# Substitutions in a minibinder against cytochrome c-550 PedF

The target was cytochrome c-550 PedF from Pseudomonadota.

Target sequence: MKIARPLIAALALALAGSAFAHGDMAPQAVDTHTLPQLGDKPLDDNPYSPTGSKASANGEAVRIGSSAYNANCARCHGLEAKSGGIAPDLRKLNADCGDAKKPDKACMAEMDQYFLATVMQGRTRDGRVYMPPFKEIFTQEAIWAIRSYVDTKKPD

Starting binder sequence: GLSLEEIRQHAENVSQFAFQQPNPIFDEILKQNLINLAVRAGEYADELVEQFKAIGEQYAEELSEEEEELFEEMIEDIEEAIERARQ

This is the structural model for those sequences.
């Protein structure tokens, strides 16, 4: 009978160890070394956008942004930015900026600034955290990567 | 589309966050996210609920009696929403 293998005992020990490990769901750092580096001064708009100053990095930014979004944002904003209803639907950030194929550039820059500020500062109302701040964990490269990913998601 | 593994990993991340940092505002947001995910998961919805319960058992010693009651109510709400969606 094959049931009495050492693998069963090893698995039980691993589960017991996991039960002690952590309650730390702090935001996870994002590795952005493959993106053009932007320095410490926040930019006014997303350089990694398809029309931005670093547009050739858009594909890489979307890839990194997808991973960072899933690790840090999706738990509240939903997979593929499909919100469960209480957290804002991030697919709608650009909704008032006109035609998705030719959006108003000034409107897009306003949404970029809003996105950067909100992600860095979080949202608190009446002493309660509605969205945690990420300024201590995310560089602006990470935030612009996430913005690039979110912008690939269209409303229904 | 989403793969089963992506859905399972996401539900795990949401559940870990809910149990590690109890907060009434996040609990409601996370509950609605889990309901929406379970409805999108279709035939895997019951598995996702059982995964949420199992993760909650890992944190049982860290939850106050009041927090345990809130999570039991959350589970009931999720199960009711899934049942309603299947009708």
């Amino acid at each position: 009978m094959k049931i009495a293998r050492p693998l069963i005992a090893a698995l039980a020990l691993a589960l017991a160890g996991s039960a002690f490990a952590h309650g730390d769901m702090a935001p996870q750092a994002v590795d952005t070394h493959t993106l053009p580096q932007l320095g410490d001064k926040p930019l006014d708009d997303n350089p990694y956008s398809p029309t931005g100053s670093k547009a050739s990095a858009n594909g890489e930014a979307v890839r990194i942004g997808s991973s960072a979004y899933n690790a840090n944002c999706a738990r509240c904003h939903g997979l593929e930015a499909k919100s469960g209803g209480i957290a804002p639907d991030l697919r709608k950030l650009n909704a008032d900026c006109g035609d998705a194929k030719k959006p108003d550039k000034a409107c897009m820059a306003e949404m970029d600034q809003y996105f950067l500020a909100t992600v860095m500062q979080g949202r608190t109302r009446d002493g309660r955290v509605y969205m945690p701040p990420f300024k201590e964990i995310f560089t602006q490269e990470a935030i612009w990567a996430i913005r690039s990913y979110v912008d690939t998601k269209k409303p229904d | 589309g989403l793969s089963l593994e992506e859905i399972r990993q996401h539900a795990e991340n949401v559940s870990q966050f809910a149990f590690q940092q109890p907060n009434p505002i996040f609990d409601e947001i996370l509950k609605q996210n889990l309901i929406n995910l379970a409805v999108r998961a279709g035939e895997y919805a019951d598995e996702l609920v059982e995964q949420f319960k199992a993760i909650g058992e890992q944190y049982a010693e860290e939850l106050s009696e009041e927090e345990e009651e809130l999570f039991e109510e959350m589970i009931e709400d999720i199960e009711e929403a899934i049942e309603r969606a299947r009708q």

Every structure and binding outcome here was predicted by computation, with no measured affinity behind it.

## 1. F17W

In the starting design, the first parent, binder F17 on helix 1 lay against target M25 and R75. Substituting tryptophan was predicted to give a worse binder. The variant could not be placed reliably on the target. The larger indole ring may have been too bulky for the space beside R75.

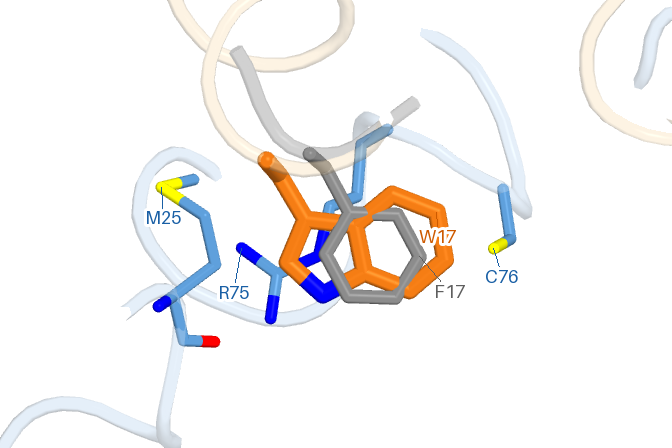
F17W overlaid on the parent's pose near target M25, R75 and C76, with the old side chain gray, the new one orange and target residues blue. Dashes in these pictures mark polar contacts in a single prediction; only those that persist from model to model count as bonds in the text.

## 2. I7L, Q20T, N36E

On binder helix 1, I7 grazed target L79 and Q20 rested on target M25. N36, on helix 2, hydrogen-bonded to the target's K82 backbone and contacted G84. Modelling the three substitutions suggested poorer binding. No dependable pose emerged. Glutamate cannot donate a hydrogen bond as asparagine can, which may have mattered, but the three effects could not be separated.

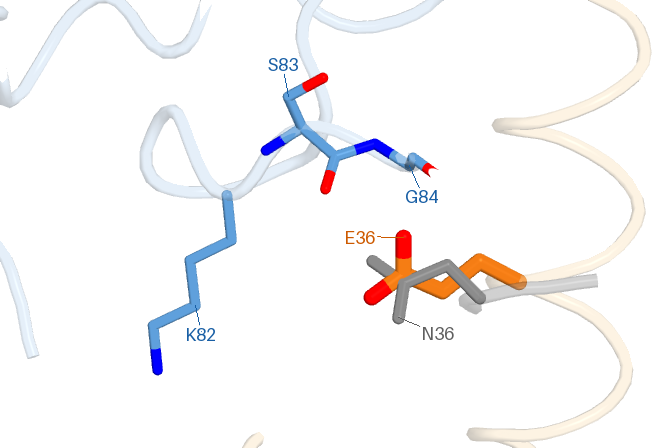
N36E overlaid on the parent's pose beside target K82, S83 and G84.

## 3. F26V, I29V, L30V

These binder residues all belonged to helix 2: F26 touched target V129, Y130 and P132, I29 touched C76 and I86, and L30 touched R75. Against the parent, the predicted binding outcome was a loss. The binding mode became uncertain. Three smaller side chains probably left the hydrophobic contact underfilled, and valine also favors helices less than the residues it replaced.

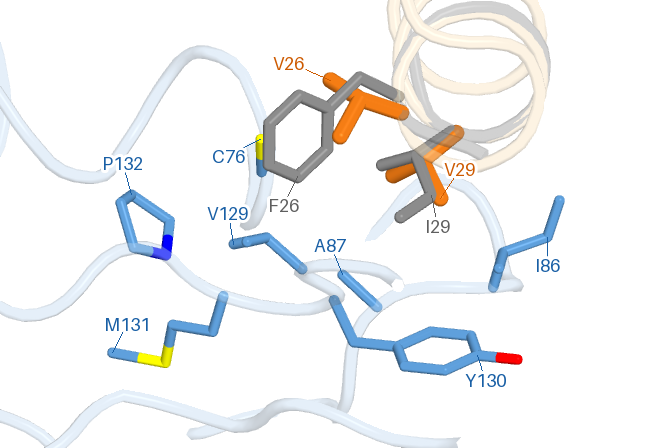
I29V and F26V overlaid on the parent's pose near target C76, I86, V129, Y130 and P132.

## 4. F17M, P24Q, I25P

Binder F17 contacted target M25 and R75. At the start of helix 2, binder P24 had no lasting target contact, while I25 leaned on target R128 and Y130. The computed verdict on this variant was probably a worse binder. Its position on the target was unresolved. Losing the aromatic ring at 17, shortening the side chain at 25 or moving the proline could each have contributed.

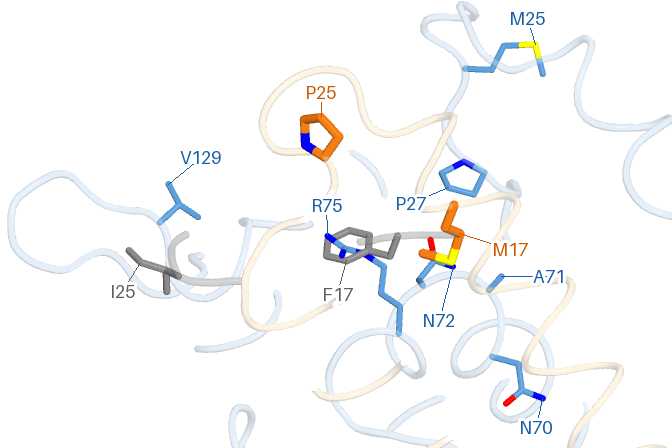
F17M and I25P, with target residues including M25, A71, R75 and V129.

## 5. N33H

Binder N33, on helix 2, hydrogen-bonded to the backbone of target A74 and R75. Evaluating N33H suggested weaker predicted binding. The model found no convincing placement. Backbone partners impose tight geometry, and a histidine ring probably could not reproduce the reach and angles of the small amide.

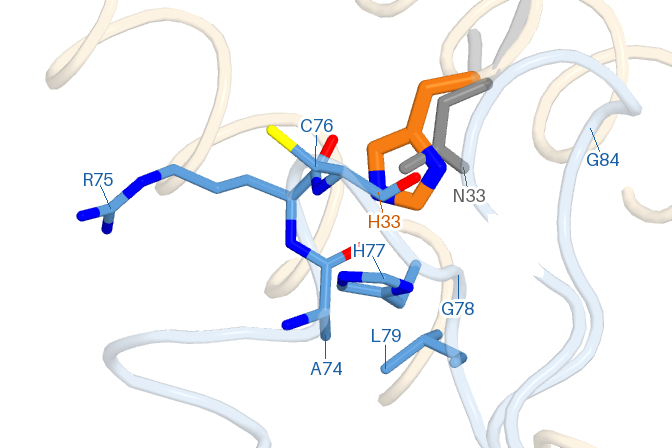
N33H overlaid on the parent's pose near target A74, R75, C76 and G84.

## 6. V39I

Binder V39, on helix 2, made no persistent contact with the target. Relative to the parent, the predicted outcome of V39I was a wash, and the parent was kept. I39 likewise stayed clear of the target, which may explain why the extra carbon mattered little. Elsewhere, binder H10 gained a hydrogen bond to the target's A74 backbone, without an evident benefit.

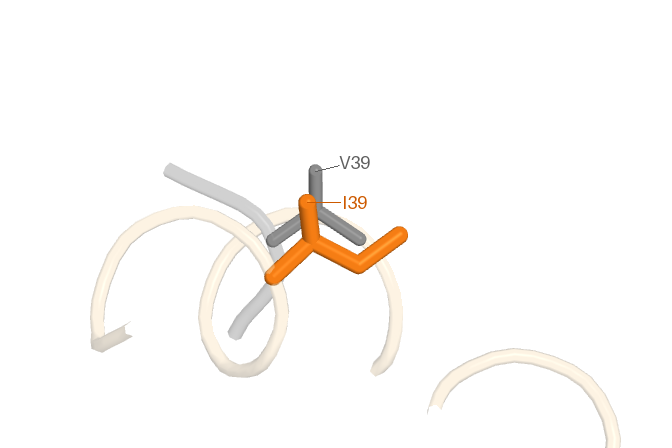
V39I, with no target residue close enough to be drawn.

## 7. I29R

Binder I29 sat against target C76 and I86. With arginine there, the prediction was for a worse binder. No trustworthy complex was obtained. A long, charged side chain was probably ill suited to this nonpolar patch, where burial would cost it contact with water.

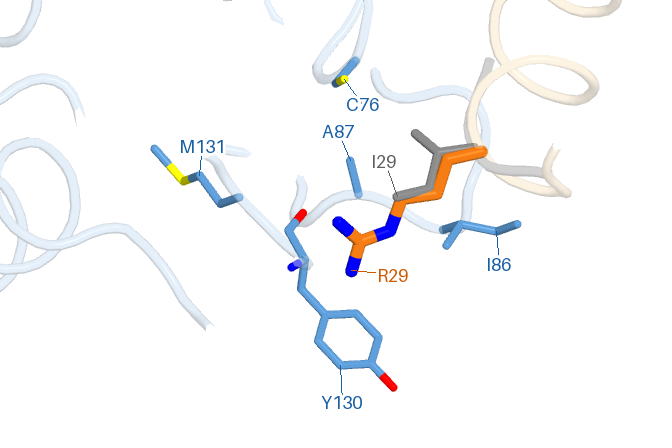
I29R overlaid on the parent's pose near target C76, I86 and Y130.

## 8. N23D

Binder N23, in the loop before helix 2, only brushed target V129. Modelling N23D suggested better binding, and this variant became the parent. D23 formed a salt bridge with target R128, and the pose shifted. Aspartate is nearly the same size as asparagine, so the likely benefit came from placing a negative charge by the arginine without adding bulk.

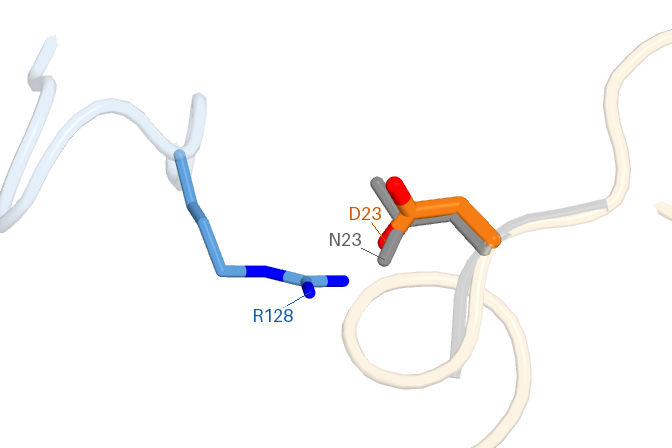
N23D beside target R128, with the old binder overlaid on the new pose.

## 9. S64E

Binder S64, in the loop after helix 3, made marginal contact with I3 near the target's N-terminus. Compared with the N23D parent, the computed outcome was a loss. The variant had no well-defined pose. So faint an original contact offered little explanation for this.

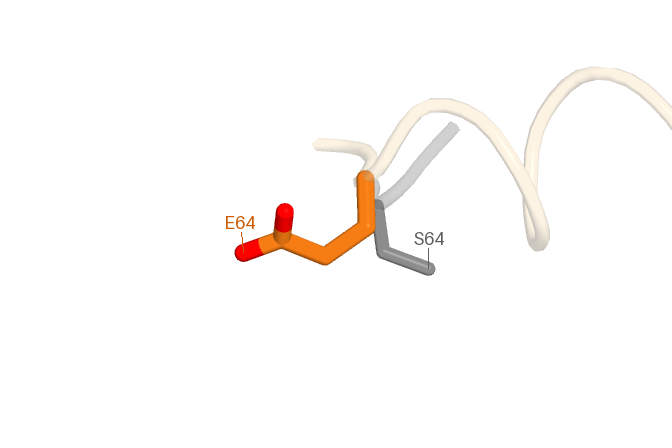
S64E overlaid on the parent's pose, with no target residue near enough to show.

## 10. A11L, N36D, S64E

Binder A11, on helix 1, had no regular target contact. In this parent, binder N36 rested on target G84, and S64 grazed target I3. The three substitutions together were predicted to make a worse binder.

D36 still touched G84, while neither L11 nor E64 held a target contact. Elsewhere, binder F26 lost its contact with target V129. That loosening may have contributed, but it could not be traced to one substitution.

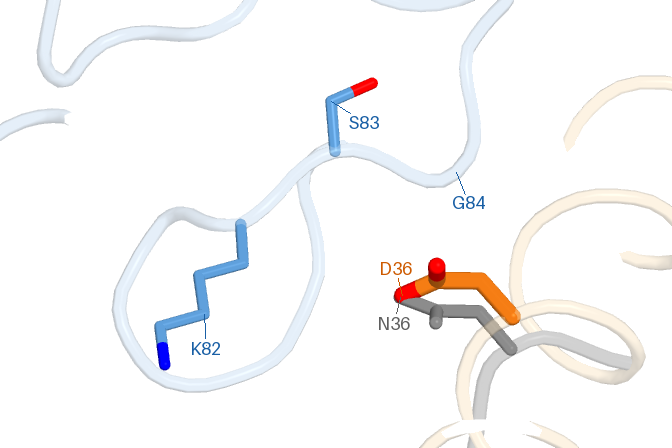
N36D beside target K82, S83 and G84.

## 11. E6D, N33D, E68D

Binder E6, on helix 1, skimmed target L79, and E68, on helix 4, had no stable target contact. Binder N33 now hydrogen-bonded to the backbone of target R75, C76 and G84. The calculation suggested far poorer binding.

No reliable pose remained. N33D was a plausible cause, since aspartate lacks the amide's donor group and would put a charge against the target backbone. This agreed with N33H, although the two accompanying substitutions prevented a firm assignment.

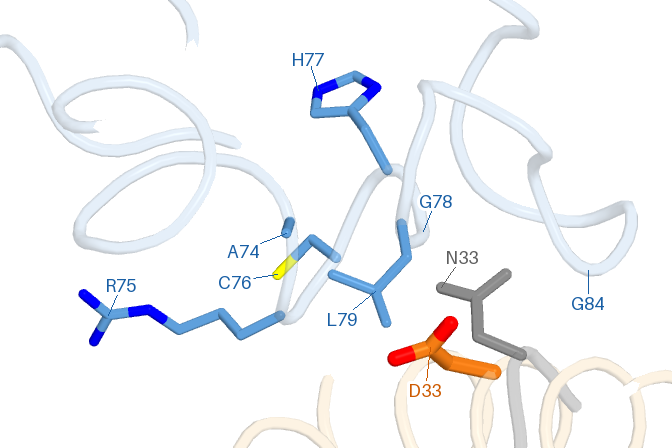
N33D among target A74, R75, C76 and G84.

## 12. A60G, E62Q, L63Y

Binder A60 and E62, at the end of helix 3, lightly touched target I3, and L63 in the following loop lay against it. With the parent as the comparison, the predicted outcome was a loss. The docking geometry was uncertain. Glycine may have loosened the helix, or tyrosine may have fitted poorly in place of leucine, but neither was tested alone.

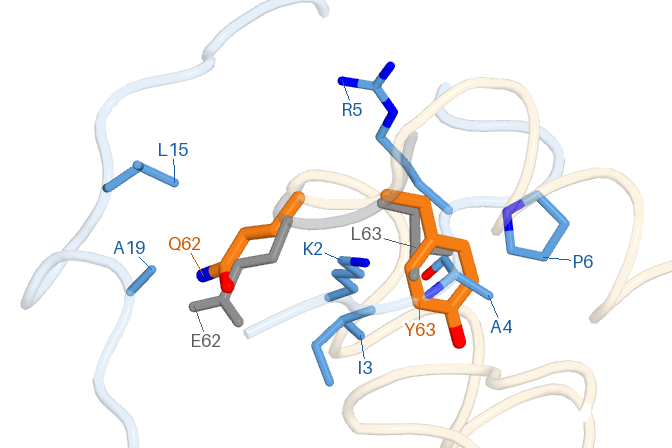
E62Q and L63Y overlaid on the parent's pose near target residues including K2, I3, A4 and R5.

## 13. I25R

Binder I25 lay against target R128 and Y130. The I25R variant was predicted to be a far worse binder. It could not be positioned with any certainty. Arginine probably gave up a compact hydrophobic contact while bringing a repelling positive charge close to R128.

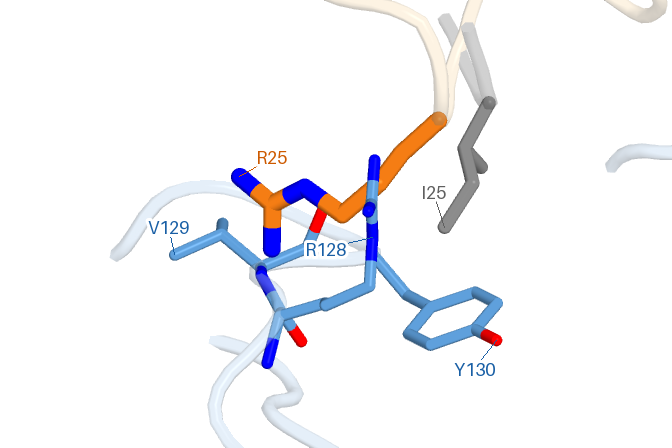
I25R overlaid on the parent's pose beside target R128, V129 and Y130.

## 14. F19Y, L30I, S64E

Binder F19, on helix 1, had no consistent target contact, L30 rested on target R75, and S64 brushed target I3. Modelling this combination suggested far better binding, and it became the parent.

The pose shifted. I30 only grazed R75, and neither Y19 nor E64 kept a target contact, so these contacts did not explain the gain. A change in how the binder's helices settled was one possibility. S64E had been unfavorable alone, which pointed to the other substitutions or to the combination, without singling out any one.

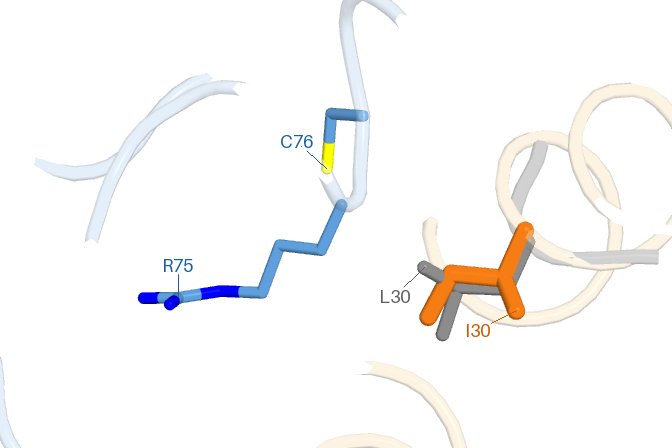
L30I beside target R75 and C76.

## 15. A11L

Binder A11 still made no lasting contact with the target. Against the new parent, the predicted outcome of A11L was a gain, and it was carried forward.

L11 had no stable target contact either, but the pose shifted again. The larger hydrophobic side chain may have acted indirectly, by altering packing within the binder. A11L had also been part of the unfavorable variant 10, where both its companions and the parent differed.

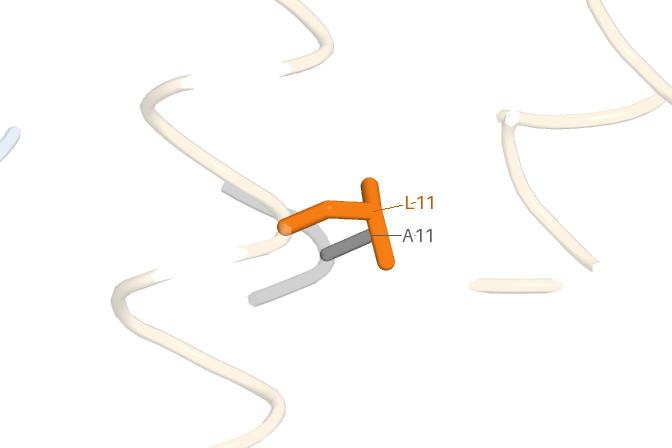
A11L, with no target residue within drawing range.

## The final design

Variant 15 was the best overall, carrying A11L, F19Y, N23D, L30I and S64E. It was predicted to bind far better than the starting design, with a confidently modelled interface.

Final binder sequence: GLSLEEIRQHLENVSQFAYQQPDPIFDEIIKQNLINLAVRAGEYADELVEQFKAIGEQYAEELEEEEEELFEEMIEDIEEAIERARQ

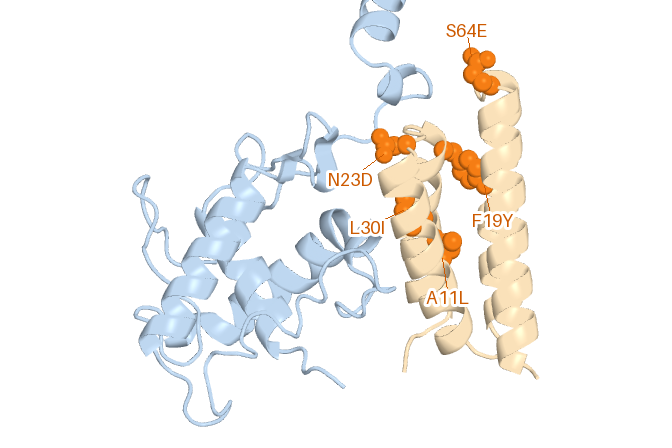
The whole final complex, with the target pale blue, the binder pale orange and the side chains that differ from the start as orange spheres.

## What the predictions favored for this target

The predictions favored keeping a hydrophobic group on binder helix 2: I25 against target R128 and Y130, F26 against C76, V129, Y130 and P132, and I29 against C76 and I86. Arginine at either 25 or 29 was unfavorable, as was shrinking 26, 29 and 30 together. At binder position 33 they favored asparagine, whose neutral amide bonded to the backbone of target R75, C76 and G84. Both variants that replaced it fared worse.

On helix 1, the predictions favored phenylalanine over tryptophan at 17, against target R75. Binder V14 also touched R75, N13 hydrogen-bonded to R75 and the A71 backbone, and L2, H10 and L37 surrounded target L79. Binder R40 bonded to the L79 backbone and paired with target E80, despite the nearby positive charge of K82. Apart from F17, these supporting residues were never substituted.

Near target R128, the predictions favored an acidic residue at binder position 23, although its salt bridge was not among the final design's contacts. They also favored leucine at 11 in the late background, and Y19, I30 and E64 as a set, for reasons the contacts left open. Overall, they favored preserving the hydrophobic contacts and N33, avoiding extra bulk at 17 and positive charge at 25 or 29, and seeking gains around that core.